# Swapping residues in a minibinder against a phage ABA sandwich protein

The target is a phage ABA sandwich domain-containing protein from Paenibacillus.

Target sequence: MTQVKDKTDQQLNRALAELMGYSVTAKKGYWLKNPDGTIIADPFSRSTEEIAWTWAPDYCTDPAASLEVQAKALELNYKAYIDHLDEFVNTDELAICSEPSYRAIASLLLASPRERAEAAYVTLQGEK

Starting binder: YSDEEAKELEKQYLAILAALTPEERSEFRRVMIRLGKERGYKPAETLEEAQEFLRKLYEAYEEIVKRRQ

Every structure and binding effect here is inferred by computation rather than observed in an experiment.

## S26->V

The first candidate swaps S26, a serine on the binder's second helix that hydrogen-bonds to target D58. Carrying S26->V, the design is probably a stronger binder, and it becomes the parent sequence for subsequent swaps. Valine nestles against target D58, T61 and D62, while binder E23 gains contact with T61. The broader fit seems to outweigh the lost hydrogen bond.

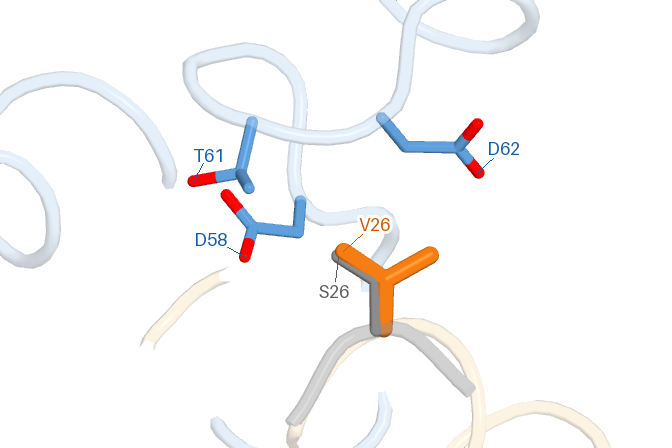
S26->V, with the old side chain in gray, the new one in orange, and target D58, T61 and D62 in blue. In every panel, a dashed line is a polar contact in that particular model; only those that persist from model to model count as bonds in the text.

## F53->V

On the binder's third helix, F53 rests against target P43, F44 and W55. Given F53->V, the binder will likely bind far worse, so phenylalanine stays. No reliable bound arrangement emerges, perhaps because valine is too small to span these rings.

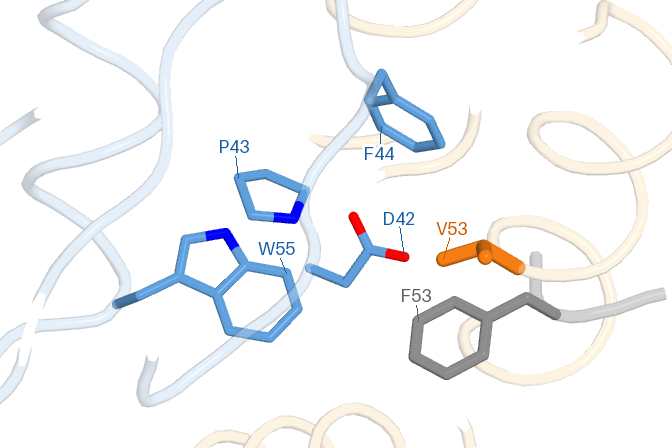
F53->V beside target D42, P43, F44 and W55.

## A6->S

Binder A6, on the first helix, grazes target F44 and R46. For this binder, A6->S is predicted to be binding-neutral, and it is not kept. Serine hydrogen-bonds to the F44 backbone, which may merely replace a bond to water.

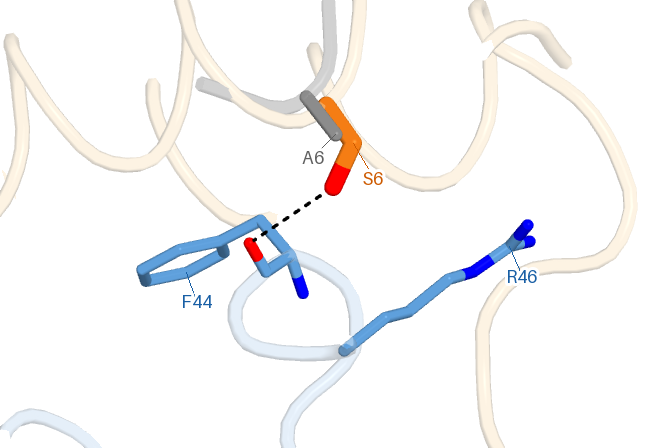
A6->S near target F44 and R46.

## Y1->M

At the binder's N-terminus, Y1 hydrogen-bonds to the backbone of target P43. It also leans on target R46 and bonds to it through its own backbone. With Y1->M, the candidate is probably a stronger binder than the parent sequence and replaces it. Methionine only brushes target P43 and F44, so the contacts don't explain the gain.

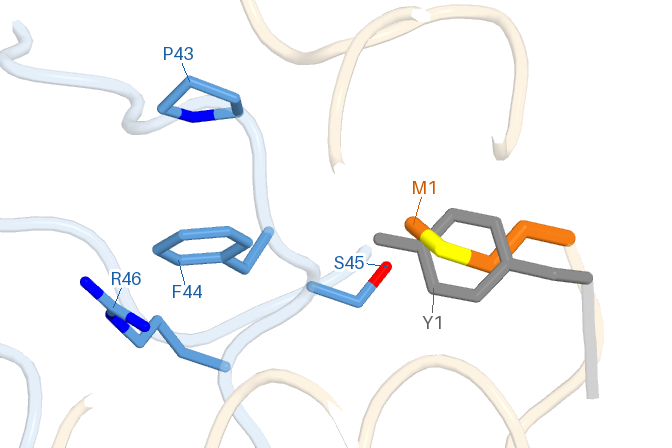
Y1->M alongside target P43, F44, S45 and R46.

## A50->R

A50, on the binder's third helix, lightly touches target P43 and F44. If the binder is given A50->R, it will likely bind much worse, and the swap is dropped. Arginine lies against target P43 and hydrogen-bonds to its backbone, while binder Y13 gains a bond to target W55. Fitting a bulky charge beside this nonpolar patch may cost more than those bonds return.

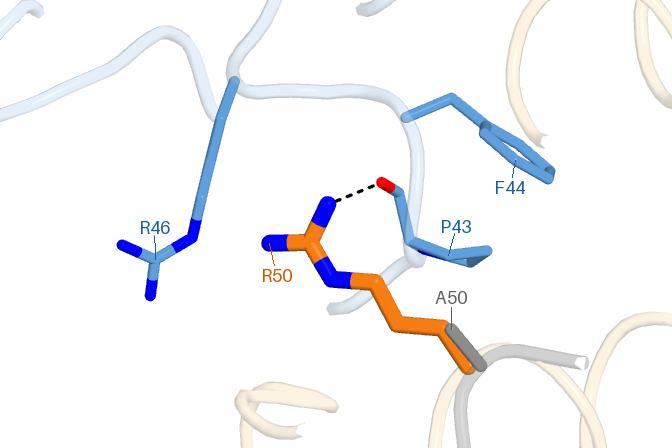
A50->R with target P43, F44 and R46.

## L57->V

Further along that helix, binder L57 sits against target F44. L57->V is expected to hinder binding severely, so leucine remains. The candidate cannot be placed on the target with confidence, suggesting that leucine's reach matters as well as its greasiness.

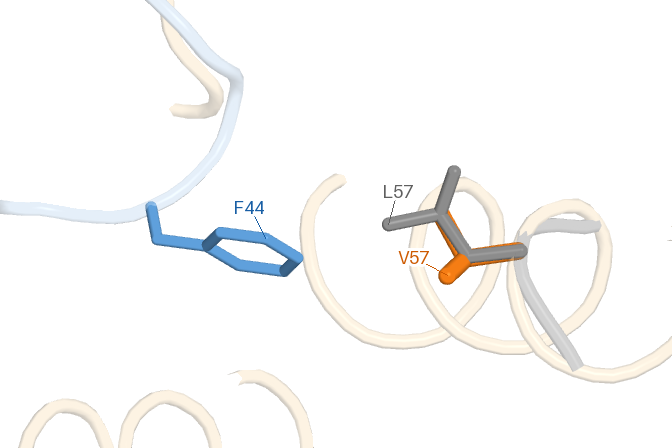
L57->V near target F44, with the variant laid onto the earlier design's pose.

## M32->R

Binder M32, on the second helix, lies against target W55. Carrying M32->R, the candidate probably binds about as well as the parent sequence, which stays unchanged. Arginine keeps the W55 contact, forms a salt bridge with target D42, and hydrogen-bonds to the side chain and backbone of target T54. Binder R29 stops packing against W55, however, which may cancel the gains.

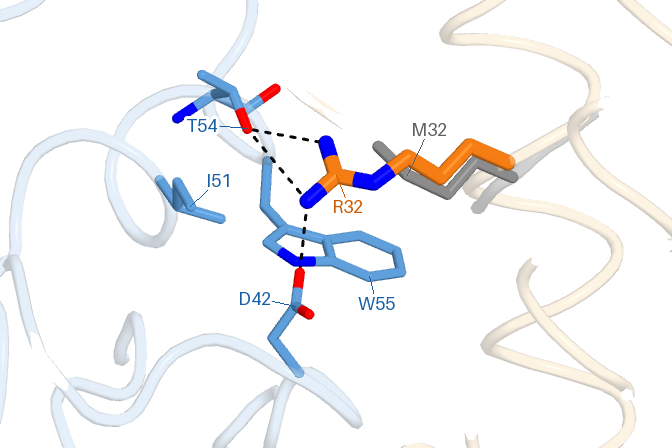
M32->R among target D42, I51, T54 and W55.

## E23->M

Early in the binder's second helix, E23 contacts target T61. Given E23->M, the binder will likely bind far worse, so glutamate stays. Methionine only skims T61, and binder Y41 loses touch with target T38. These modest changes don't fully explain so large a drop.

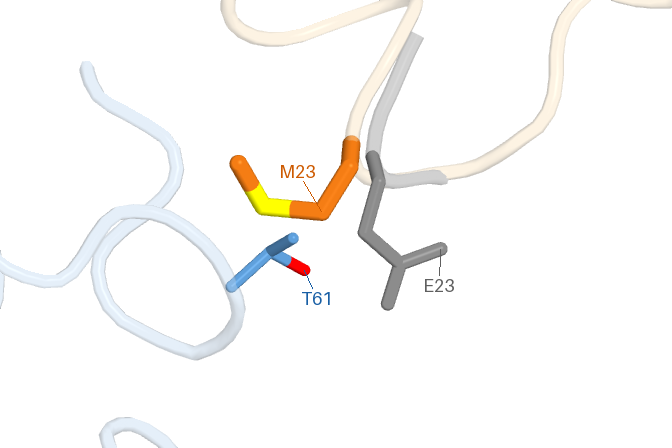
E23->M next to target T61.

## K42->E

K42, in the loop between the binder's second and third helices, grazes target A41 and P43. For this binder, K42->E is predicted to hinder binding greatly, and it is discarded.

Glutamate forms a salt bridge with target K28, and the binder shifts. Its Y13, L17 and R29 pick up contacts, but its E10 loses hydrogen bonds to target R46 and S47. The new attraction may draw the binder out of a better position.

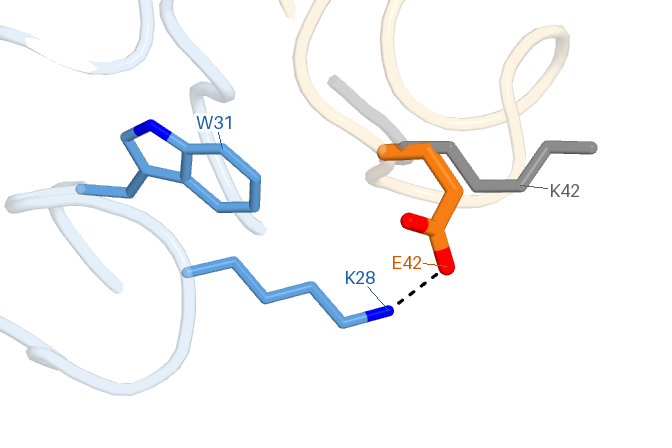
K42->E with target K28 and W31, and the old binder laid onto the new pose.

## Y41->V/A50->E/L57->H

In the same binder loop, Y41 rests on target T38 and I40 and shares a backbone hydrogen bond with target A41. On the third helix, A50 brushes target P43 and F44, and L57 presses against F44. Carrying Y41->V/A50->E/L57->H, the candidate is probably a much weaker binder, so the parent sequence stands.

Valine now meets target I39 and A41, while glutamate and histidine both contact F44. Binder I33 gains target I40, but binder E10, P43 and A44 lose contacts. Polar groups around F44 could be costly, though no single swap can be blamed.

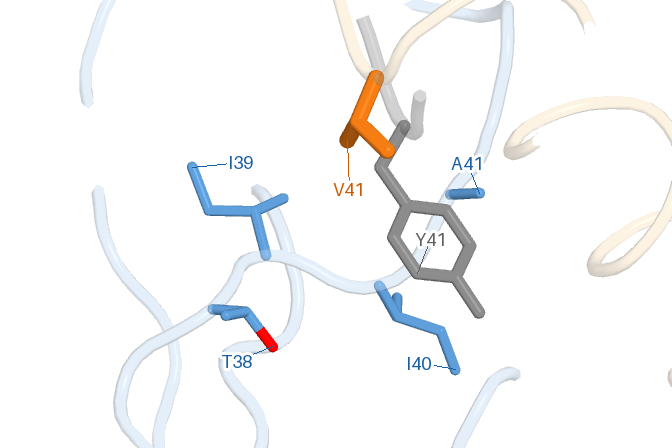
Y41->V beside target T38, I39, I40 and A41.

## V26->Y

On the second helix, binder V26 fits against target D58, T61 and D62. If given V26->Y, the binder will likely bind far worse, and valine is retained. Tyrosine meets target P57 instead, and the binder moves, gaining contacts through Y13, L17 and R25 but losing E10's bonds to target R46 and S47. The ring is plausibly too large for valine's niche.

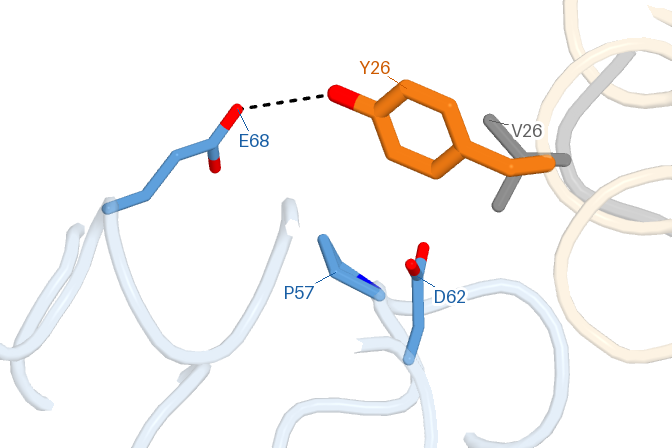
V26->Y with target P57, D62 and E68, and the old binder laid onto the new pose.

## R29->E

One turn along, binder R29 hydrogen-bonds to the backbone of target W55 and A56 and lies against both residues and P57. R29->E is predicted to hinder binding badly, so arginine stays. No dependable pose is found. Glutamate cannot donate hydrogen bonds to backbone carbonyls, and nearby target D58 may repel it.

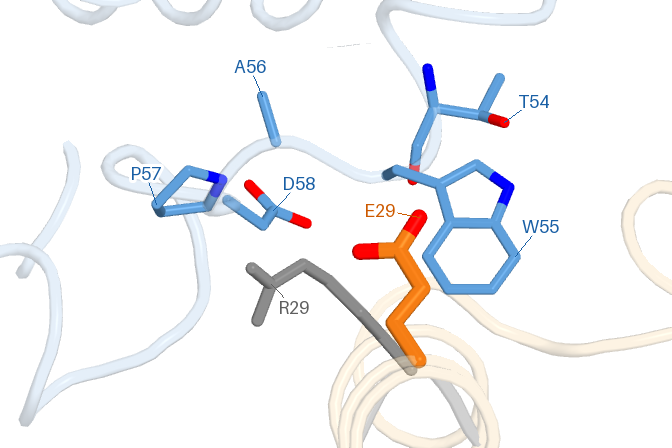
R29->E near target T54 through D58, with the variant laid onto the earlier design's pose.

## V26->S

This candidate returns binder V26, which contacts target D58, T61 and D62, to serine, now with M1 in place. Carrying V26->S, it is probably a far weaker binder than the parent sequence and is set aside. Its placement on the target becomes uncertain. Losing valine's packing is likely only part of the reason, since the starting design docks with serine here.

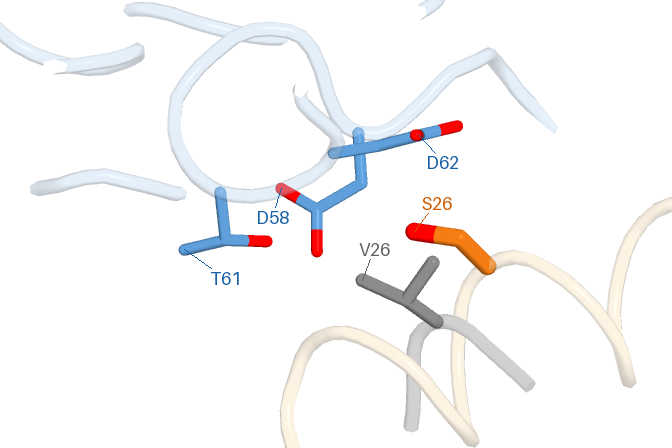
V26->S beside target D58, T61 and D62.

## V26->S/V31->I/Q51->E

Here the same swap joins changes at binder V31 (second helix) and Q51 (third helix), neither of which steadily touches the target. Given V26->S/V31->I/Q51->E, the binder will likely bind much worse, and none of these swaps is kept. Serine touches target T61 and D62 but not D58, while I31 and E51 make no lasting contact. The previous candidate makes serine the likeliest cause.

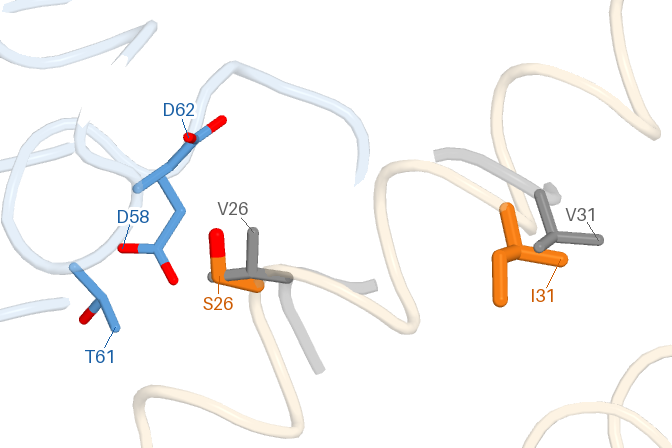
V26->S and V31->I, with target D58, T61 and D62.

## A19->G/M32->R/I33->L

Binder A19, on the first helix, has no steady target contact, while M32 and I33 on the second both lean on target W55. For this binder, A19->G/M32->R/I33->L is predicted to help binding, and the candidate becomes the parent sequence.

R32 and L33 both sit against W55, R32 adds a hydrogen bond to the backbone of target T54, and G19 stays off the interface. Because M32->R alone looks neutral, the gain presumably involves the other swaps or the combination.

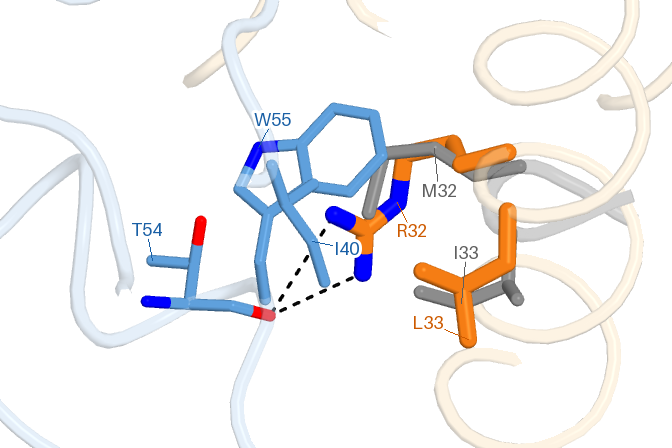
M32->R and I33->L, with target I40, T54 and W55.

## R32->Y

Binder R32 now links the backbone of target T54 with neighboring W55. Carrying R32->Y, the candidate is probably a much weaker binder than the parent sequence, so arginine remains. Tyrosine touches and hydrogen-bonds to W55, but binder L33 loses that residue, and binder E10 loses bonds to target R46 and S47. Flexible methionine and arginine both fit here, so a rigid ring may crowd the site.

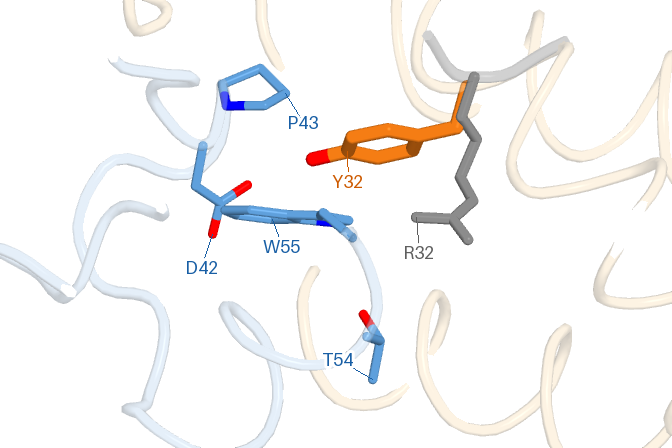
R32->Y among target D42, P43, T54 and W55.

## The best design: Y1->M/A19->G/S26->V/M32->R/I33->L

Final binder: MSDEEAKELEKQYLAILAGLTPEERVEFRRVRLRLGKERGYKPAETLEEAQEFLRKLYEAYEEIVKRRQ

This design is predicted to bind far better than the starting one, with a confidently modelled interface.

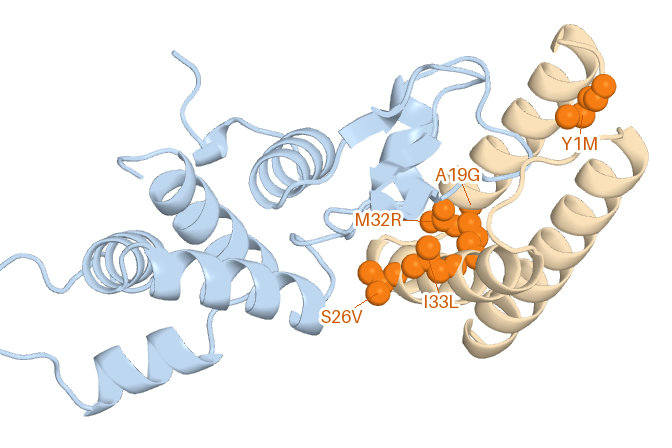
The final complex, with the target in pale blue, the binder in pale orange, and side chains that differ from the start as orange spheres.

## What this target wants

The predictions favor generous hydrophobic cover for target F44 and W55. Binder F53 spans both, L9, Y13, A50, L54 and L57 surround F44, and L33 meets W55. Shrinking F53 or L57 to valine is disfavored, as is arginine at position 50.

Around that core, they favor polar anchors on the binder: E10 bonding to target R46 and S47, R29 to the backbone of target W55 and A56, and R30 pairing with target D62. Binder position 26 does best with compact, nonpolar valine, and position 32 with a long, flexible side chain. E23 and K42 are worth keeping, as is M1, though its role is unexplained.

The predictions argue against tyrosine at binder positions 26 and 32 and against charge reversal at 29 and 42. A new hydrogen bond or salt bridge is no guarantee of better predicted binding, especially when E10 loses its hold on the target in exchange.